Nanobody variants against a HEAT repeat protein

The surface covered by this nanobody was almost entirely helical, with exposed aromatic and aliphatic side chains lying among glutamates and arginines. It belonged to our target, a HEAT repeat domain-containing protein from Actinomycetes. Every structure and binding outcome here was predicted by computation, not measured.

The target sequence was: MSRTFREAMWLMRRHDPQRREDGFNLLRPVAHEHVDELIEAFHAERDDHGLRYWLLELIGEARSDTALPVLAAQLDADDELFRTCAERSLRLLDTKEARRLLYEWNQRASGDHRRANRG

The starting binder, numbered sequentially rather than by an antibody scheme, was: QVQLQESGGGLVQPGSSLRLSCAASGFNFEFMKYHWVRQAPGKGPEWVSSISGLSGTTNYATSVKGRFSISRDNPSKTLYLQMNSLRPEDSAVYYCAATFFFYSGPLGGDDFYRGQGTQVTVSS

The two are predicted to dock like this:
């Protein structure tokens, strides 16, 4: 585990809101360097739902094919925000495989080429 | 089930004050960013103000800075917009919105959660 990643995770787990944001902002510009650590931390975090959510955002920011399995799994998450974050992350990654995953997800979500319930 | 519901709009005279509220549900309220956006008839959406759910850091459009104040109450998951010294050009439907923390996309994009809006009309 890198020192930068360890420090950012320590900050994001503080009670002080500014320190938590500082940790997020420390990782955001270098998320692509820490994709495996981010995925591991996401799977390991069981109690802090908000931190899990921020970790998923950072995984998406990493713009890495390594994240395809975790993003695909979160397309079907129970929490709507996790599903939306995964969809956005795949759309921004925009590789052939990411587009295929989104196409297949859209087909099973609507059963139709048009989505009537988009807000 | 993420939902946002605005309230507090109305018809007021120029120079008046008005306070808008937005009730949020289904969110991890402190891990999102919140916004007020307004849309006048025949115009595109205009960003008004933002606040971080965690730090409470605020930002304002130049047109409202010094007159409007955004705030939130994390325990009640409620967002506010205090509007002072209202002008006819402030007339619009006001929407509260939520985004992912580092969102930088367009107003009204797919990752831009918003409510149904509340009408503010400033007229003599």
């Amino acid at each position: 585990m890198s020192r930068t990643f360890r420090e950012a995770m320590w900050l994001m787990r503080r009670h002080d809101p500014q320190r938590r944001e500082d940790g997020f902002n420390l990782l955001r510009p270098v998320a692509h360097e820490h994709v495996d650590e981010l995925i591991e931390a996401f799977h390991a975090e069981r109690d802090d739902h908000g931190l899990r959510y921020w970790l998923l955002e950072l995984i998406g920011e990493a713009r890495s094919d390594t994240a395809l399995p975790v993003l695909a799994a979160q397309l079907d998450a129970d929490d709507e925000l996790f599903r939306t974050c995964a969809e956005r992350s795949l759309r921004l990654l925009d590789t052939k495989e990411a587009r295929r995953l989104l196409y297949e997800w859209n087909q099973r979500a609507s059963g139709d080429h048009r989505r009537a319930n988009r807000g | 089930q993420v939902q946002l519901q605005e309230s507090g709009g109305g018809l007021v005279q120029p120079g008046s004050s008005l306070r808008l509220s937005c009730a949020a549900s289904g969110f991890n309220f402190e891990f999102m960013k919140y916004h007020w956006v307004r849309q006048a008839p025949g115009k595109g959406p205009e960003w008004v103000s933002s606040i971080s759910g965690l730090s409470g850091t605020t930002n304002y459009a130049t047109s409202v800075k010094g007159r409007f104040s955004i705030s939130r109450d994390n325990p009640s998951k409620t967002l506010y917009l205090q509007m002072n010294s209202l002008r006819p050009e402030d007339s619009a439907v006001y929407y509260c919105a939520a985004t992912f923390f580092f969102y930088s996309g367009p107003l009204g994009g797919d990752d831009f959660y918003r409510g149904q809006g509340t009408q503010v009309t400033v007229s003599s």

In the binder's CDR1, Phe31 lay against target Arg20, Gly50 and Trp54, and Met32 against target Tyr53 and Leu81. CDR2 gathered around target Glu21. CDR3 spread Phe100, Phe101 and Phe102 across the helices and paired Asp111 with target Arg88 and Arg91. This was our first reference, meaning the best design so far, on which each new design was built.

Consider Phe31→Val + Phe101→Arg. Relative to the reference, predicted affinity was lowered. The binder's Phe101 had rested on target Glu21, Phe24 and Trp54, sharing that tryptophan with binder Phe31. The variant could not be placed reliably, so lost aromatic packing was only a plausible explanation.

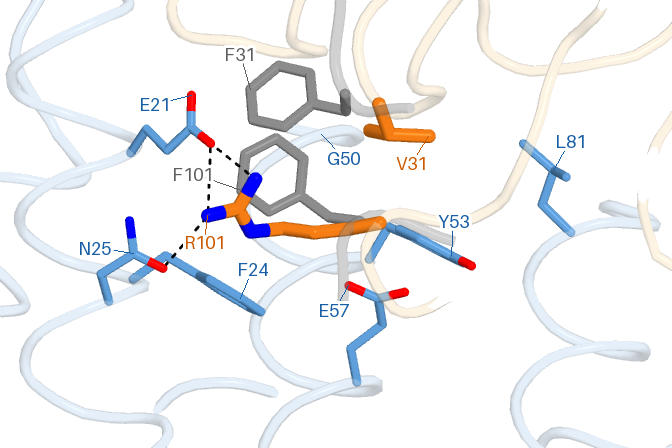
Phe31→Val + Phe101→Arg near target Glu21, Phe24, Gly50 and Tyr53, with old side chains gray, new ones orange and target residues blue. Only one of the repeated predictions is pictured each time, with dashes for its possible hydrogen bonds; the discussion ignores those that don't recur across predictions.

The sequence containing Met32→Ile + Phe102→Gln was predicted to bind more loosely. The ring at 102 had covered target Phe24, Arg28, Glu57 and Glu61. A polar amide may have covered them poorly, or branched isoleucine may have fitted badly in CDR1; no dependable structure emerged to tell us.

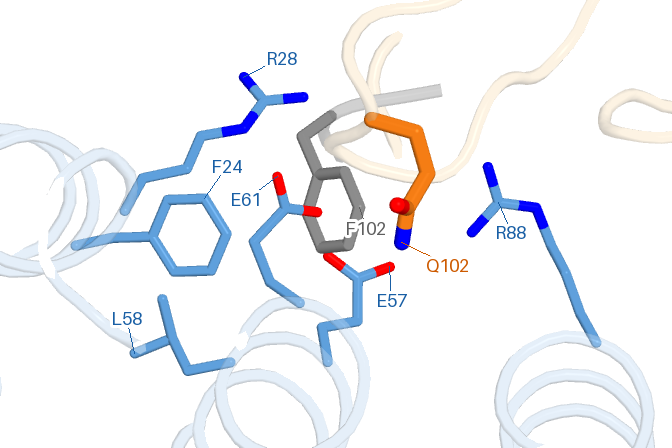
Phe102→Gln beside target Phe24, Arg28, Glu57 and Glu61.

The computed effect of Ser52→Asp + Phe101→Thr on binding was detrimental. Ser52, in CDR2, had hydrogen-bonded to target Glu21. The new arrangement was uncertain, but aspartate would bring like charges together, and threonine would fill little of the ring's space.

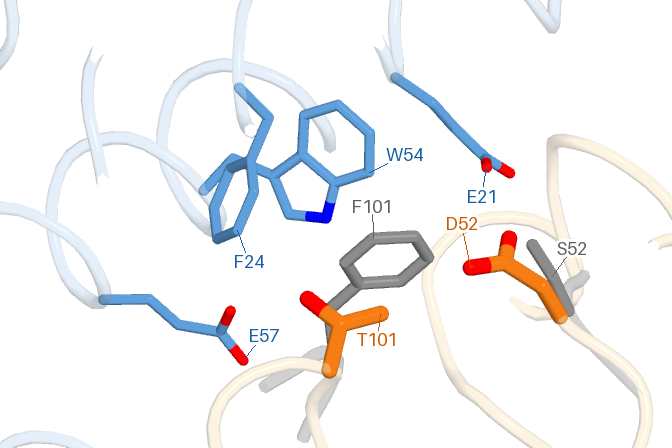
Ser52→Asp + Phe101→Thr laid onto the earlier design's pose, with target Glu21, Phe24 and Trp54.

With Ser52→Asp + Ser55→Arg, predicted affinity fell. Both binder serines had hydrogen-bonded to target Glu21. Arginine might seem a natural partner for that acid, but this pair gave no trustworthy pose, perhaps because the site favored compact, neutral donors.

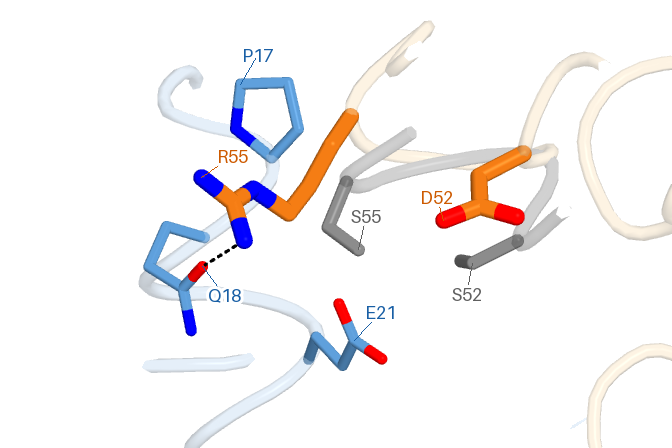
Ser52→Asp + Ser55→Arg near target Pro17, Gln18 and Glu21.

The design carrying Ser55→His alone bound more loosely in the prediction. The serine had nestled against target Gln18 and Glu21, bonding to the latter through both backbone and side chain. Histidine may have been too bulky, though its placement was unresolved.

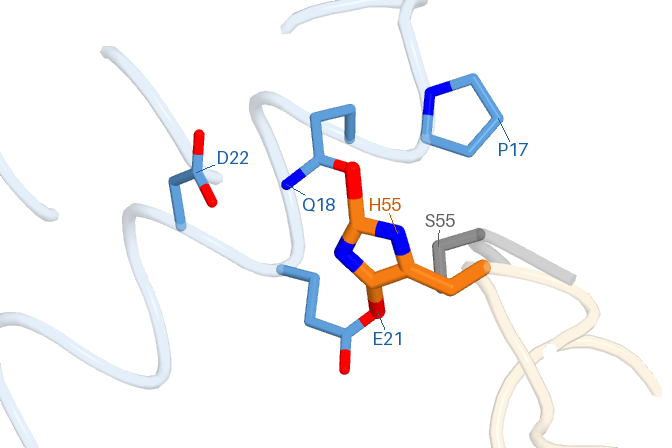
Ser55→His with target Pro17, Gln18, Glu21 and Asp22.

The modelled effect of Phe31→Val + Met32→Phe was unfavorable. This shifted the aromatic ring one position along CDR1, and left the binding geometry uncertain. Apparently a ring at 32 could not substitute for the one that had met target Trp54, or brought problems of its own.

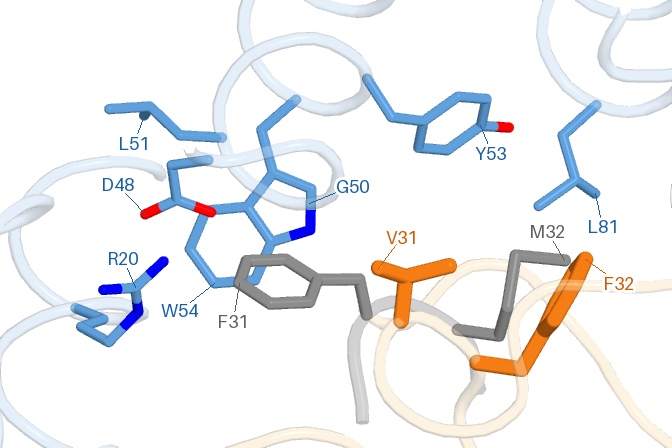
Phe31→Val + Met32→Phe among target Arg20, Gly50, Tyr53, Trp54 and Leu81.

Take Asn28→Asp + Phe101→Leu. Expected affinity was lowered. Asn28, in CDR1, had only grazed target His49, Gly50 and Leu81. Without a reliable pose, either the added charge or the missing CDR3 ring could have been responsible, and the starting binder remained the reference.

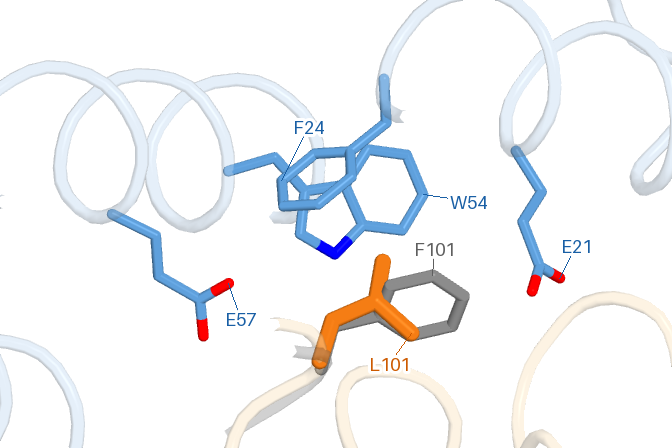
Phe101→Leu beside target Glu21, Phe24, Trp54 and Glu57.

The sequence containing Ser52→Asn + Asp111→Phe was predicted to bind more tightly. Binder Asn52 kept the hydrogen bond to target Glu21 and added packing against it, as a longer neutral donor can. Binder Phe111 gave up the salt bridges to target Arg88 and Arg91 and merely brushed target Arg118, while framework Val2 gained contact with target Glu80. Neither replacement could be credited alone, and both entered the reference.

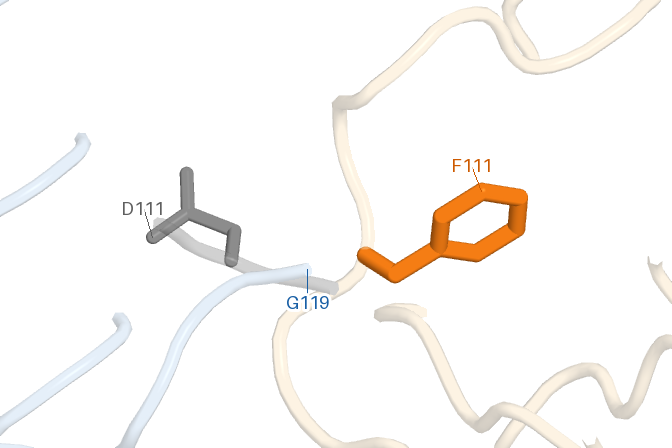
Asp111→Phe near target Gly119, with the old binder laid onto the new pose.

The predicted effect of Leu54→Glu + Phe101→Tyr was severely detrimental. Leu54, in CDR2, had leaned on target Pro17, Arg20 and Trp54. No convincing complex emerged, but both replacements would put polar groups where nonpolar side chains had packed, and burying those groups is usually costly.

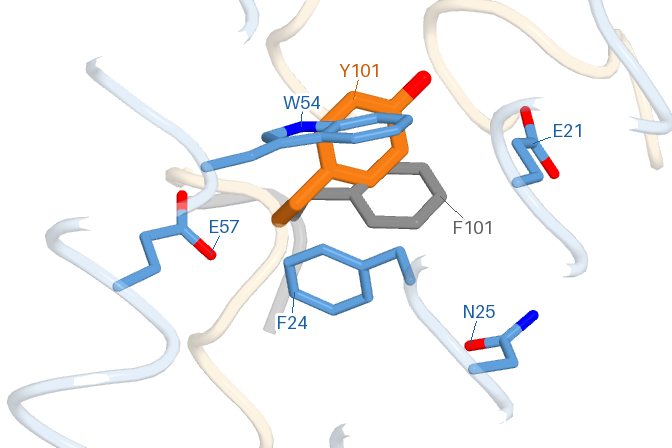
Phe101→Tyr laid onto the earlier design's pose, with target Glu21, Phe24 and Trp54.

Now consider Asn52→Thr + Phe101→Leu. Computed affinity dropped below that of the reference. The threonine still hydrogen-bonded to target Glu21, and the leucine still met target Phe24 and Trp54, but neither packed against that glutamate any longer. Binder Phe31 also lost target Arg20, suggesting a less snug fit overall.

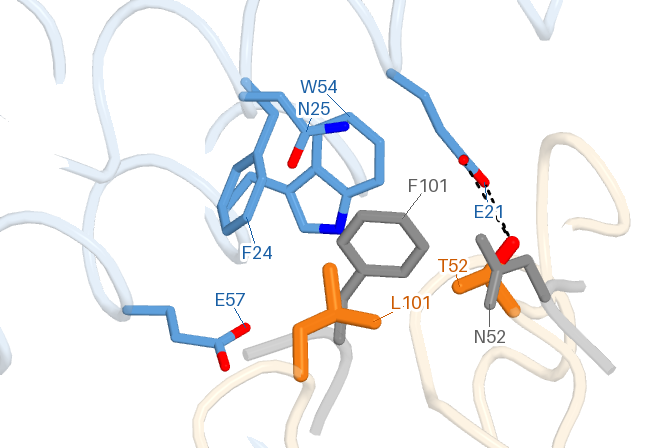
Asn52→Thr + Phe101→Leu with target Glu21, Phe24 and Trp54.

The design containing Thr57→Asn + Gly109→Asp bound more tightly in the model. In CDR2, the threonine had scarcely reached target Gln18 and Glu21, whereas the longer amide hydrogen-bonded to Gln18. In CDR3, the glycine had skimmed target Gly119, and the aspartate found no stable partner here. The new bond was a reasonable, though unisolated, explanation, and both replacements were carried forward.

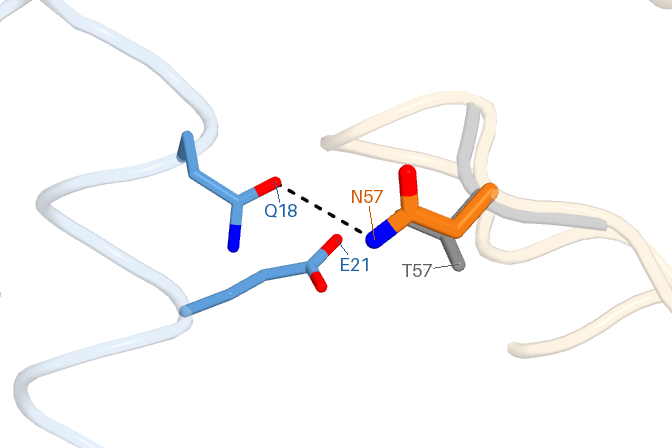
Thr57→Asn beside target Gln18 and Glu21.

The effect of Asn28→Ile on predicted binding was favorable. Where asparagine had made only glancing contact, isoleucine settled against target His49, Tyr53 and Leu81. Nonpolar packing on this patch seemed to outweigh a lost backbone hydrogen bond between binder Ser55 and target Glu21. This design became the reference.

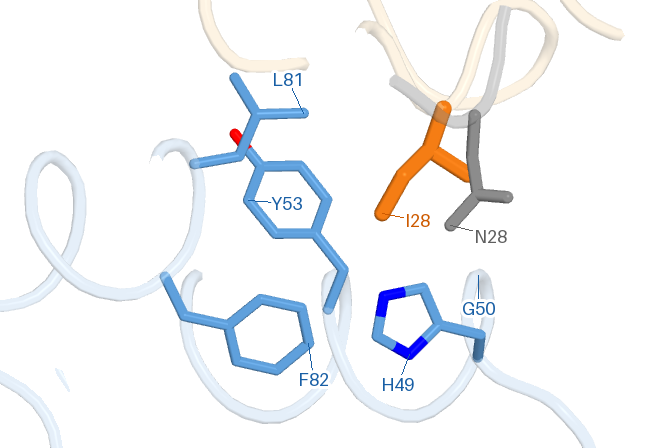
Asn28→Ile among target His49, Tyr53, Leu81 and Phe82.

Take Ile28→Met + Met32→Leu. Predicted affinity was raised. The longer, flexible side chain at 28 kept its partners and also reached target Phe82, while the leucine preserved contact with target Tyr53 and Leu81. Binder Gln1 and Phe27 picked up target Glu80 and Asp79, respectively. Fuller coverage of this region probably helped, and the pair joined the reference.

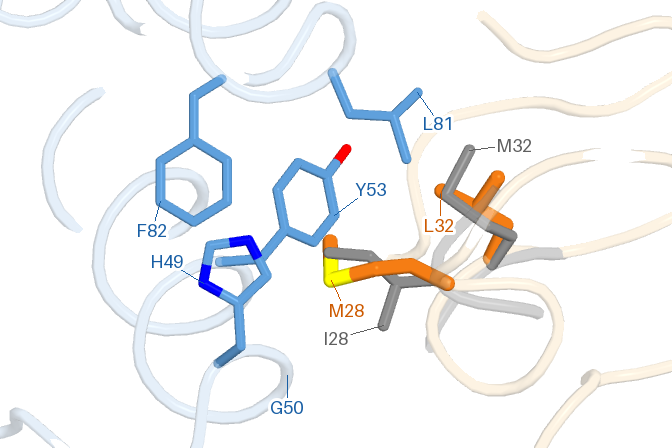
Ile28→Met + Met32→Leu with target His49, Tyr53, Leu81 and Phe82.

The sequence containing Phe101→Leu + Asp109→Gly was predicted to bind far more loosely. Leucine lost the packing against target Glu21 and a backbone hydrogen bond that this reference made to target Arg28. Binder Asp109 had by now formed a salt bridge with target Arg88, which glycine could not keep. Both losses may have contributed.

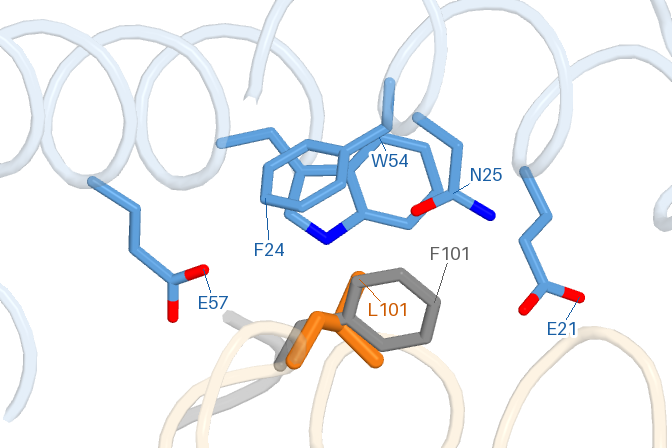
Phe101→Leu near target Glu21, Phe24, Asn25 and Trp54.

The computed effect of Phe27→Val + Phe101→Trp was strongly detrimental. In CDR1, valine let go of target His49 and Asp79. Tryptophan retained the old ring's packing partners, but the backbone bond to target Arg28 disappeared, as did a bond between binder Asn57 and target Glu21. The larger ring may have displaced its neighbors, although the contacts did not clearly explain so large a drop.

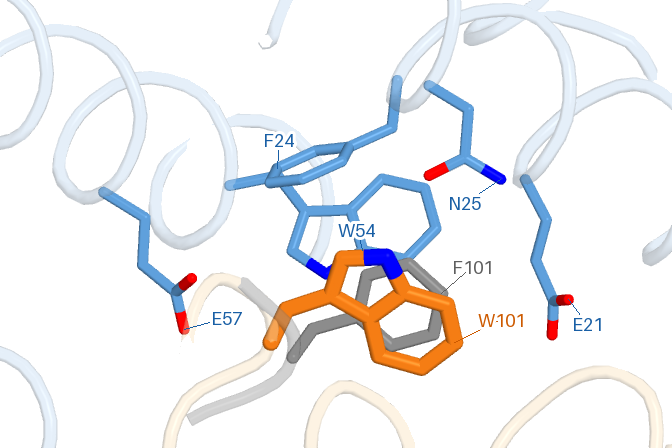
Phe101→Trp beside target Glu21, Phe24, Trp54 and Glu57.

Consider Phe31→Leu + Phe101→Leu. Modelled affinity was lowered. Binder Leu31 kept target Gly50 and Trp54 and traded Arg20 for Tyr53 and Leu81, while binder Leu101 retained its packing only with target Trp54. Binder Phe27 also lost its contacts. Nonpolar character alone seemed insufficient to replace this pair of flat rings.

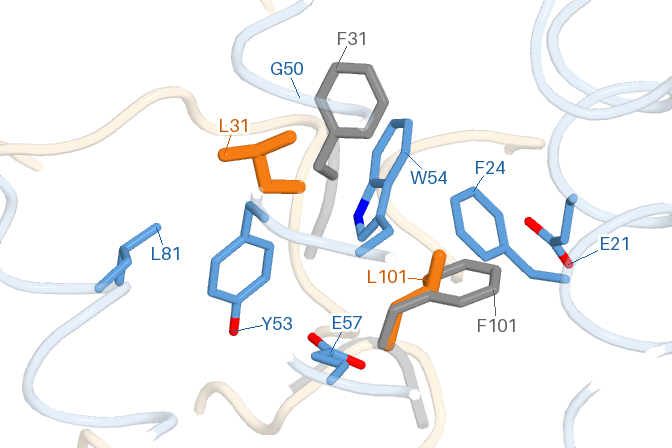
Phe31→Leu + Phe101→Leu among target Phe24, Gly50, Tyr53, Trp54 and Leu81.

The design carrying Met28→Asp + Phe111→Asp was expected to bind more loosely. Binder Asp111 exchanged contact with target Thr84 for the original salt bridges to target Arg88 and Arg91. Binder Asp28, however, hardly touched the patch that methionine had covered. The restored charge pairs apparently could not make up for the lost packing.

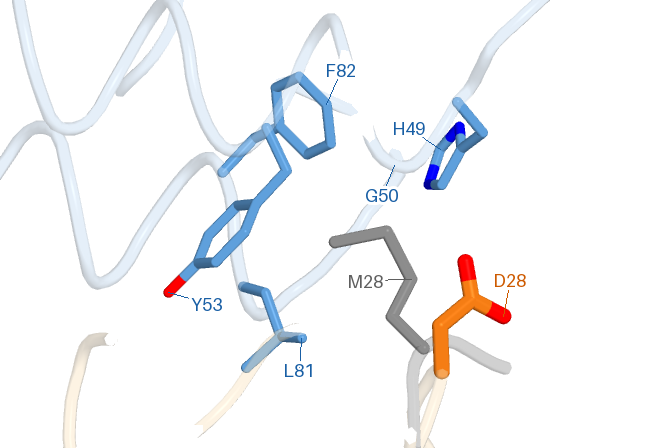
Met28→Asp near target His49, Tyr53, Leu81 and Phe82.

The predicted effect of Phe102→Met was about neutral. Methionine kept the packing against target Phe24, Arg28 and Glu61 and added Glu57 and Leu58, though the backbone bond to Arg28 was lost, along with the contacts of binder Phe27. A flexible nonpolar chain seemed able to stand in for this ring, and the reference stayed unchanged.

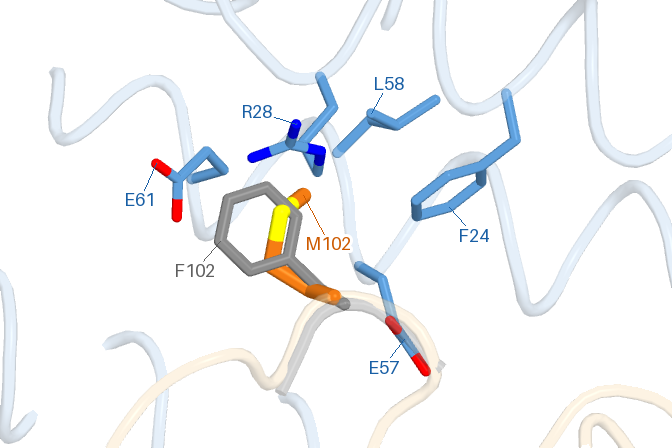
Phe102→Met with target Phe24, Arg28, Glu57, Leu58 and Glu61.

The best design overall carried Asn28→Met + Met32→Leu + Ser52→Asn + Thr57→Asn + Gly109→Asp + Asp111→Phe. It was predicted to bind far better than the start, with a confidently modelled interface.

Its sequence was: QVQLQESGGGLVQPGSSLRLSCAASGFMFEFLKYHWVRQAPGKGPEWVSSINGLSGNTNYATSVKGRFSISRDNPSKTLYLQMNSLRPEDSAVYYCAATFFFYSGPLGDDFFYRGQGTQVTVSS

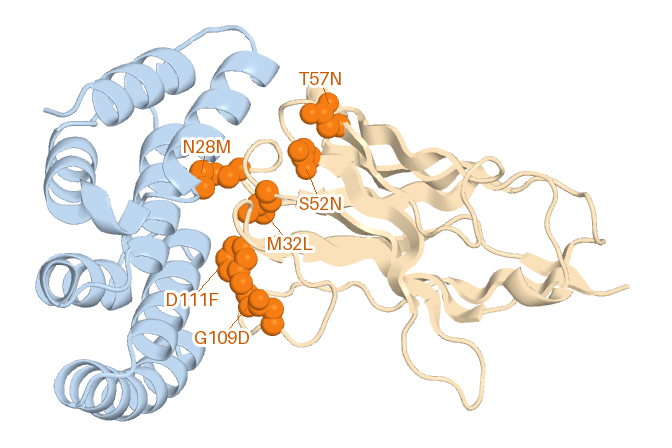
The whole final complex, with the target pale blue, the binder pale orange and the side chains that differ from the start as orange spheres.

So what did this target want from a binder? The predictions favored a nonpolar center, with binder Phe31, Leu54 and Phe101 around target Trp54, and binder Phe100, which was never varied, against target Glu57, Thr84, Cys85 and Arg88. Binder position 102 accepted phenylalanine or methionine. The target patch around Tyr53 and Leu81 favored a hydrophobic side chain at binder position 28, with methionine there and leucine at 32 the best combination tried.

Around that center, the predictions favored neutral hydrogen-bond donors in CDR2, with Asn52, Ser55 and Asn57 facing target Gln18 and Glu21. Binder Asp109 and Asp110 met target Arg88 and Arg91, although salt bridges from position 111 were dispensable. The predictions argued against bulk at binder position 55, and against designs with acids at 28, 52 or 54. They also disfavored every design that gave up binder Phe31 or Phe101, though those replacements, like the acids, were always accompanied by another.